Interviewer: An arginine on the target, phosphoglycolate phosphatase from Verrucomicrobiota, holds the tail of a 93-residue minibinder.

The target is: MKLLLAGSVTEIDLIVFDCDGVLLDTMPAKIEAFRTWVPEKHADLRDAFMEYIMTGFGFSRMYHIEHFYNQLVGQSTDPTFIHAEVDRFSSICEPLVAAAPWRTGSREFVQRCIEAGIKRYVLSGTPQQPLEEMLASSGGDQLFDVIIGAPPLKPQSMDRIMAETAISPERTLFVGDANADQQAALHVGAHFVYMPSEAERPKAEILTETEDLRTLLL

The starting binder is: MSELEESRAAVAERIREQGDDPEHFWRVALHGLIEAAGDSEEVREAIEELREELEGRYENIEEEMFAAVERVFGDDEEAQIRALRVAFRALSF

How do they meet?

Designer: That arginine, R61, hydrogen-bonds to the binder's backbone at positions 89, 92 and 93. Positions always mean the binder, and lettered residues the target. The binder's first helix lies along P151 to L153, its second across M62 and H83. All structures and outcomes here are computed, not measured.

Interviewer: Taking that as the parent, what about E to H at position 6 with L to F at position 91?

Designer: The glutamate rests on P151 and P152 and salt-bridges R160; the leucine grazes S60. Predicted affinity is far lower, with no reliable placement. Losing the bridge may contribute.

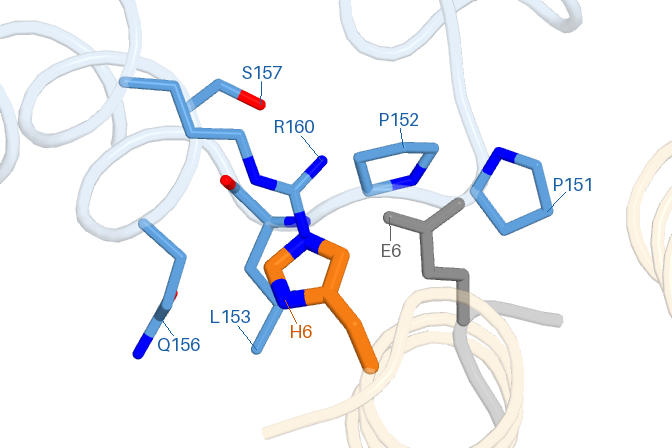
E to H at position 6 near P151, P152 and R160, with the old side chain gray, the new orange and the target blue. Only one of the repeated predictions is pictured each time, with dashes for its possible hydrogen bonds; the discussion ignores those that don't recur across predictions.

Interviewer: A to K at position 9, with R to Q at position 51?

Designer: The alanine sits against L153; the arginine brushes P79. The predicted effect is negative. Glutamine still brushes P79, but lysine hardly meets L153, perhaps suiting that nonpolar surface poorly.

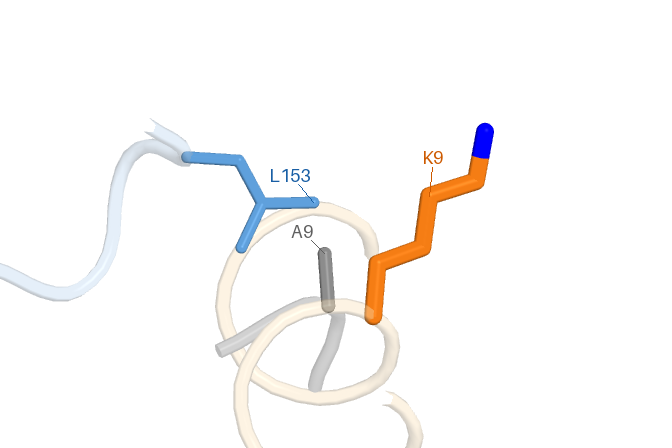
A to K at position 9, beside L153.

Interviewer: E to I at position 6, with E to A at position 13?

Designer: The first glutamate meets P151, P152 and R160, the second L153. Predicted affinity decreases. Isoleucine keeps the prolines but cannot bridge R160, and alanine scarcely reaches L153; either loss could matter.

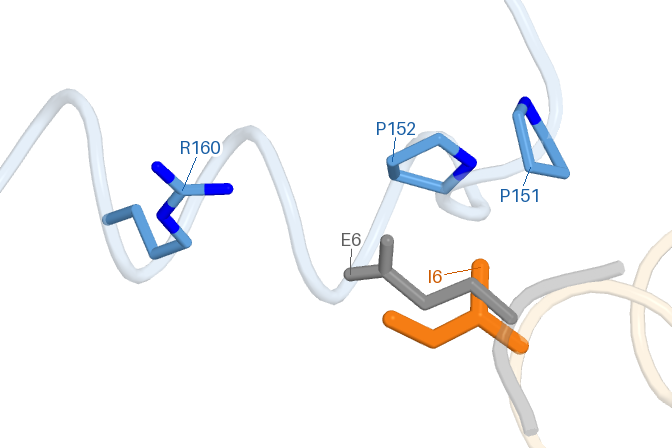
E to I at position 6, beside P151, P152 and R160.

Interviewer: H to Y at position 24, with A to H at position 90?

Designer: The histidine hydrogen-bonds to S60 and E66; the alanine lies against M62, bonded backbone to backbone. This mutant is predicted to bind more weakly. Its placement is uncertain; larger side chains may crowd M62.

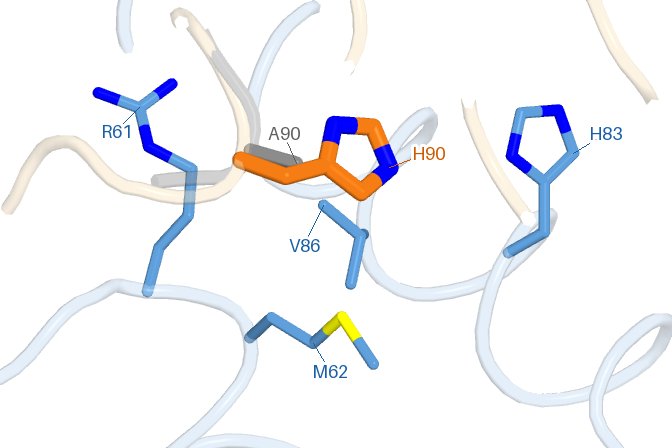
A to H at position 90, near R61 and M62.

Interviewer: E to V at position 6, with E to R at position 13?

Designer: These glutamates cover P151 to L153, and the first bridges R160. Predicted affinity decreases sharply. No dependable pose emerges; added positive charge near R160 may be unwelcome.

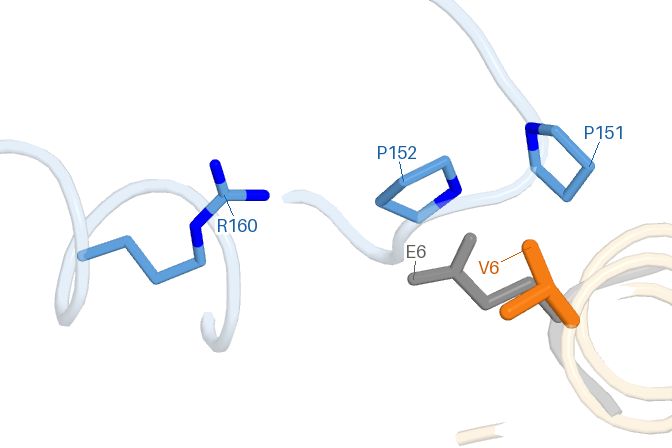
E to V at position 6, beside P151, P152 and R160.

Interviewer: H to F at position 31?

Designer: The histidine touches M62, H83 and V86, hydrogen-bonding to H83. Predicted affinity is essentially unchanged. Phenylalanine still meets M62 and H83, and new hydrogen bonds from positions 18 and 35 may offset the lost one.

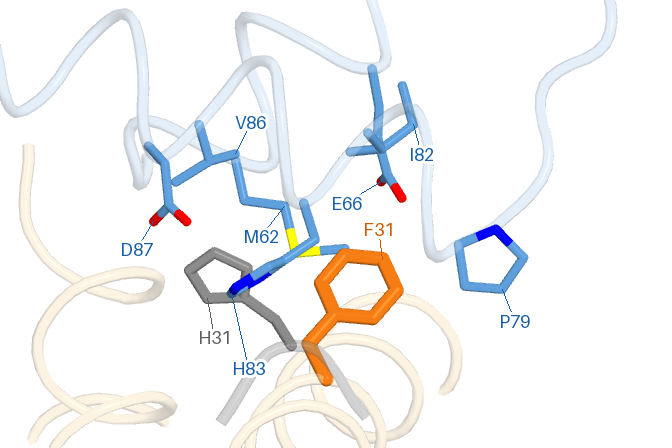
H to F at position 31, near M62, H83 and V86.

Interviewer: V to L at position 28, with I to Y at position 34?

Designer: The valine leans on M62, the isoleucine on H83. The predicted effect is strongly negative, without a trustworthy pose. Both mutations add bulk, so crowding is possible.

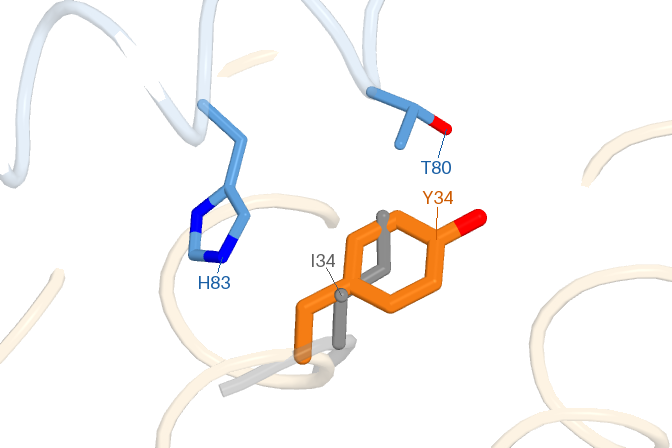
I to Y at position 34, near T80 and H83.

Interviewer: H to F at position 24?

Designer: The histidine lies against M62 and Y63 while bonding to S60 and E66. Predicted affinity is much lower, and the placement unresolved. Phenylalanine cannot make those hydrogen bonds, which suggests they matter.

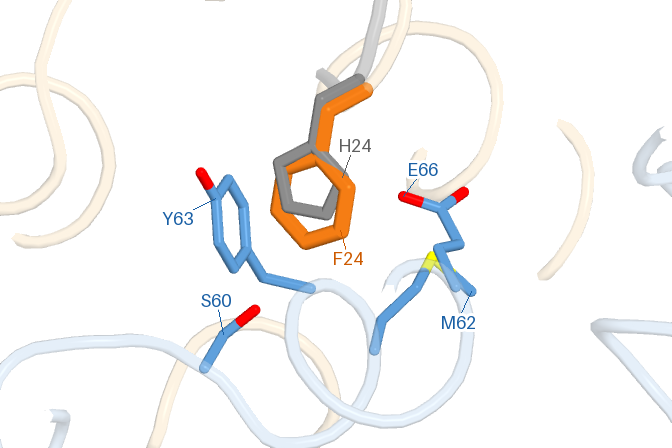
H to F at position 24, overlaid on the parent's pose near S60 and E66.

Interviewer: I to Y at position 34 alone?

Designer: The isoleucine contacts H83. Predicted affinity increases, and this becomes the parent. Tyrosine's ring may suit H83 better, and positions 27, 31 and 51 gain contacts. That implicates leucine at position 28 in the earlier pair.

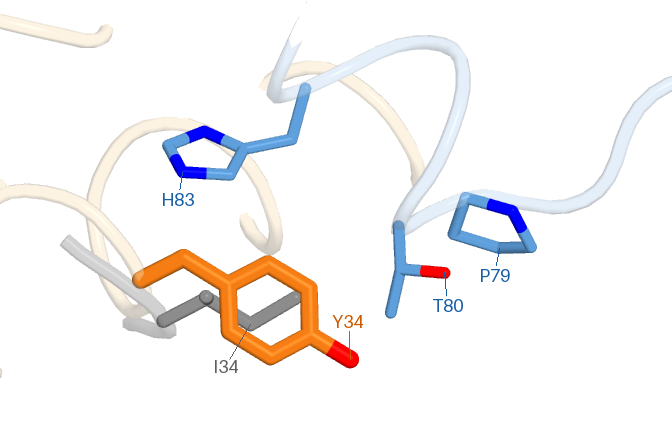
I to Y at position 34, near P79, T80 and H83.

Interviewer: R to N at position 27, with F to Y at position 93?

Designer: The arginine salt-bridges E66 and bonds to T77's backbone; the phenylalanine nestles among M27, K30, F34, F57 and H64. The predicted effect is negative. Asparagine only hydrogen-bonds to E66, while tyrosine loses M27, F34 and H64, its hydroxyl perhaps unsuited to that largely nonpolar pocket.

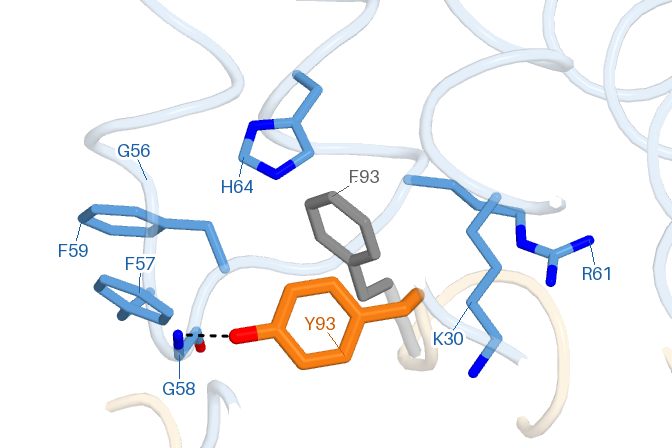
F to Y at position 93, near K30, F57 and H64.

Interviewer: Q to E at position 18, with L to F at position 91?

Designer: Both original residues skim S60. The mutant is predicted to bind far more weakly. No convincing pose results, and such light contacts don't explain why.

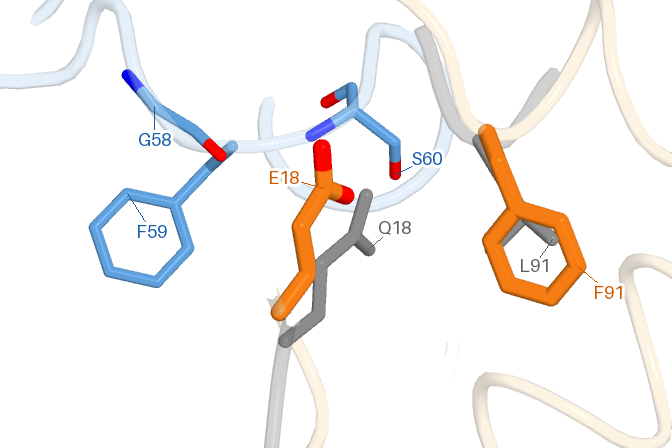
Q to E at position 18 and L to F at position 91, near F59 and S60.

Interviewer: R to P at position 27, with L to P at position 30?

Designer: The arginine holds E66 and T77; the leucine meets P79. Predicted affinity decreases steeply, with no settled placement. Prolines probably disrupt the second helix.

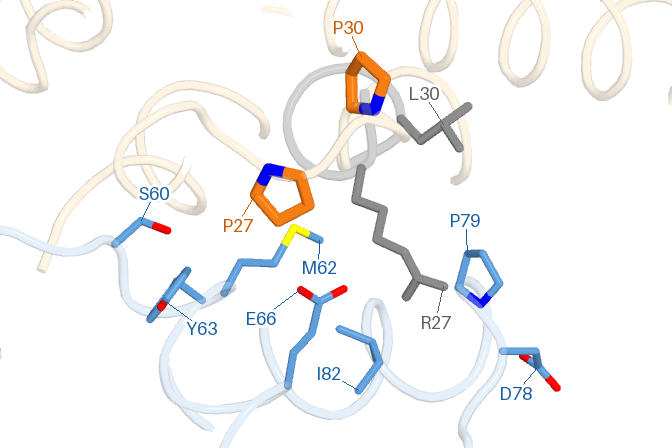
R to P at position 27 and L to P at position 30, near E66 and P79.

Interviewer: E to M at position 55, with L to N at position 91?

Designer: The glutamate, in a loop, has no lasting target contact; the leucine grazes S60. Predicted affinity is far lower, and the pose unreliable. The contacts offer no explanation, though leucine might support the binder's fold.

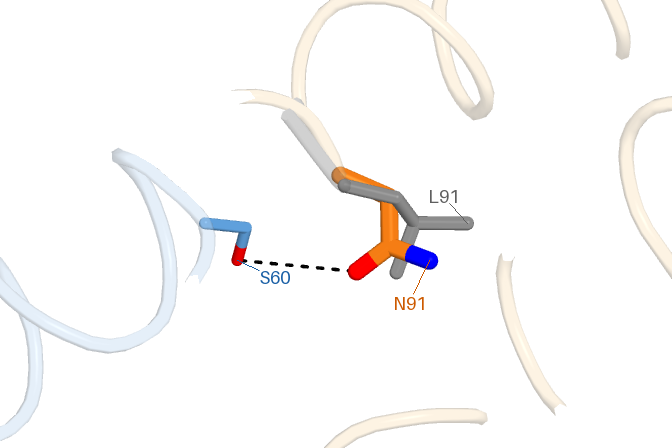
L to N at position 91, beside S60.

Interviewer: V to L at position 28, with R to L at position 89?

Designer: The valine touches M62; the arginine salt-bridges E94, its backbone bonding to R61. The predicted effect is strongly negative, leaving no clear pose. The lost bridge or crowding at M62 could be responsible.

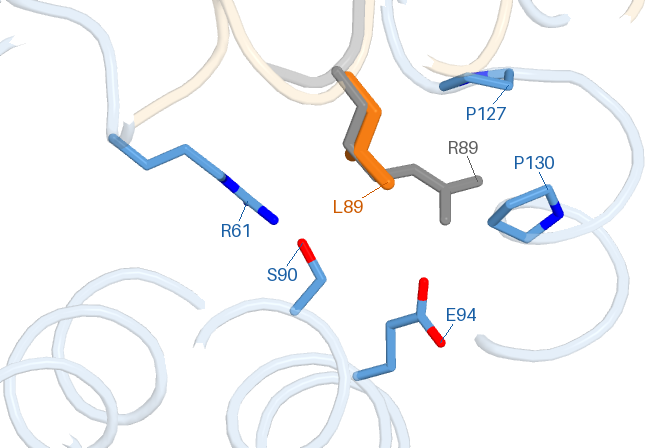
R to L at position 89, near R61 and E94.

Interviewer: S to H at position 7, with V to A at position 86?

Designer: The serine rests on P151; the valine has no consistent target contact. Predicted affinity is much higher, so both mutations carry forward. Histidine's ring may cover P151 better, while alanine, still off the target, might ease internal packing. Neither can take sole credit.

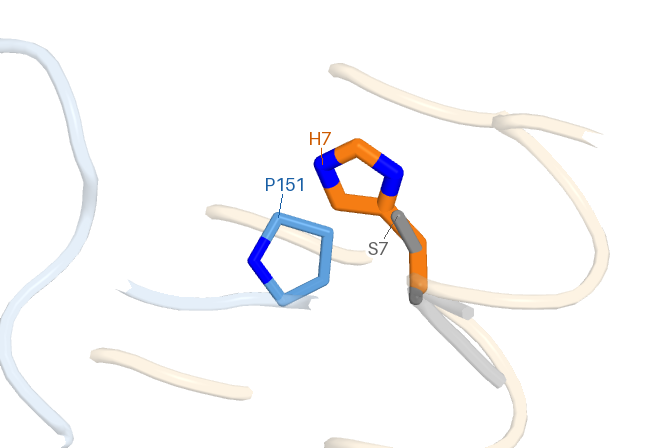
S to H at position 7, beside P151.

Interviewer: H to Y at position 31, with E to K at position 35?

Designer: The histidine meets M62 and V86 and bonds to H83; the glutamate touches H83, near the likewise negative D87. This mutant is predicted to bind more tightly and becomes the parent. Tyrosine hydrogen-bonds to D87 and lysine salt-bridges it, plausibly turning repulsion into attraction.

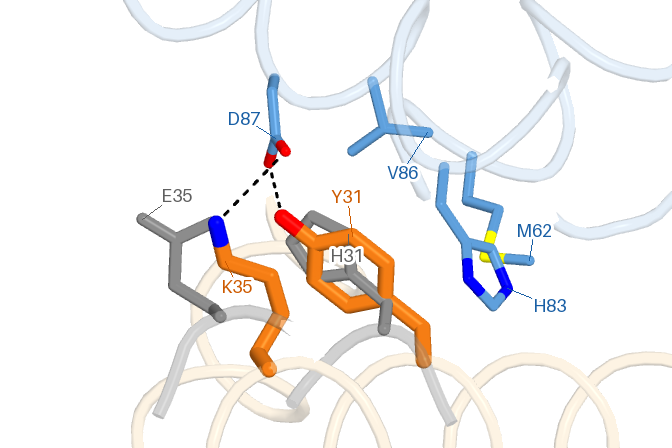
H to Y at position 31 and E to K at position 35, near H83 and D87.

Interviewer: K to L at position 35, with S to V at position 92?

Designer: The lysine pairs with D87; the serine's backbone bonds to R61. Predicted affinity decreases greatly. Valine keeps those bonds, but leucine hardly reaches D87, so the lost bridge is the likelier cause.

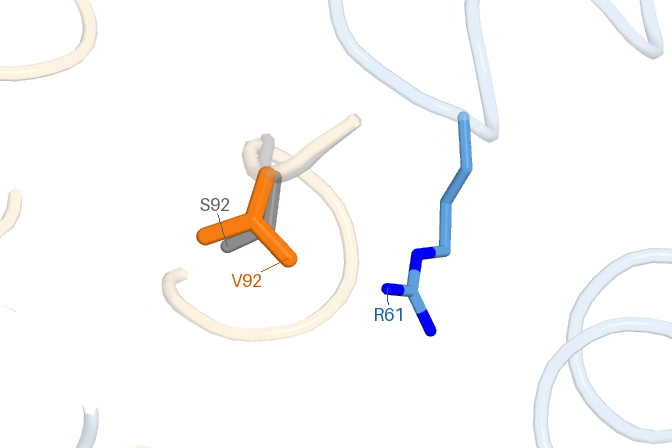
S to V at position 92, beside R61.

Interviewer: L to F at position 91 alone?

Designer: The leucine only brushes S60. Predicted affinity is lower. Phenylalanine brushes S60 too, but position 90 loses its packing and backbone bond with M62, suggesting the ring displaces its neighbor.

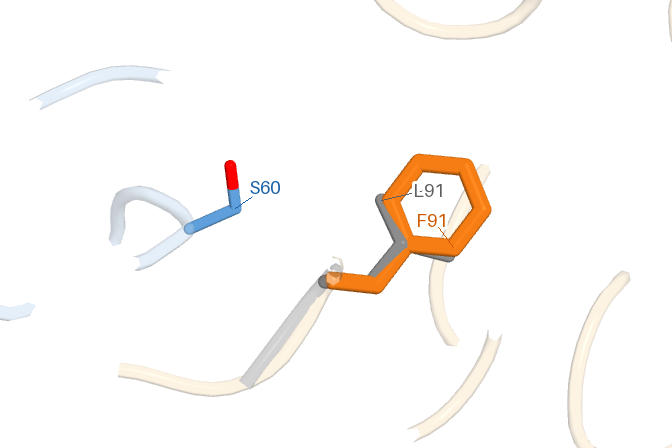
L to F at position 91, beside S60.

Interviewer: Which design is best overall?

Designer: The last parent, predicted to bind far more tightly than the start. It carries histidine at position 7, tyrosines at positions 31 and 34, lysine at position 35 and alanine at position 86.

Its sequence is: MSELEEHRAAVAERIREQGDDPEHFWRVALYGLYKAAGDSEEVREAIEELREELEGRYENIEEEMFAAVERVFGDDEEAQIRALRAAFRALSF

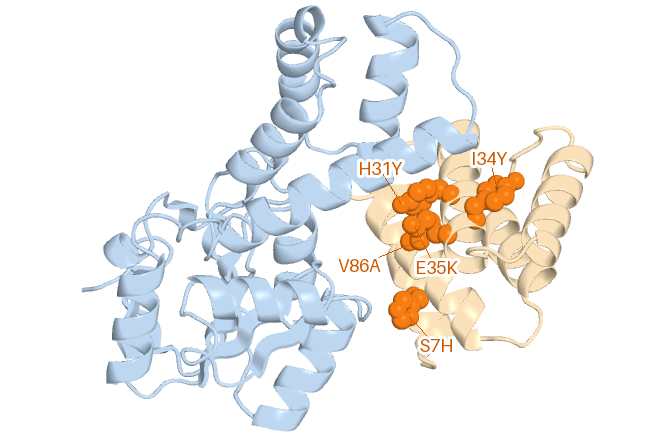
The final complex, with the target pale blue, the binder pale orange and the changed side chains as orange spheres.

Interviewer: What does this target want from a binder?

Designer: Along P151 to L153, the predictions favor glutamate at position 6 to pair with R160, alanine at position 9, and histidine at position 7, accompanied by alanine at position 86. On the second helix, they favor a hydrogen-bonding histidine at position 24, arginine at position 27 for E66, tyrosines at positions 31 and 34 around H83, and a positive charge at position 35 for D87. Near the tail, they favor arginine at position 89 for E94, intact backbone bonds to R61 and M62, and phenylalanine in the pocket at position 93. They disfavor prolines in the second helix, lost salt bridges, replacing leucine at position 91 and, probably, extra bulk at positions 28 and 90.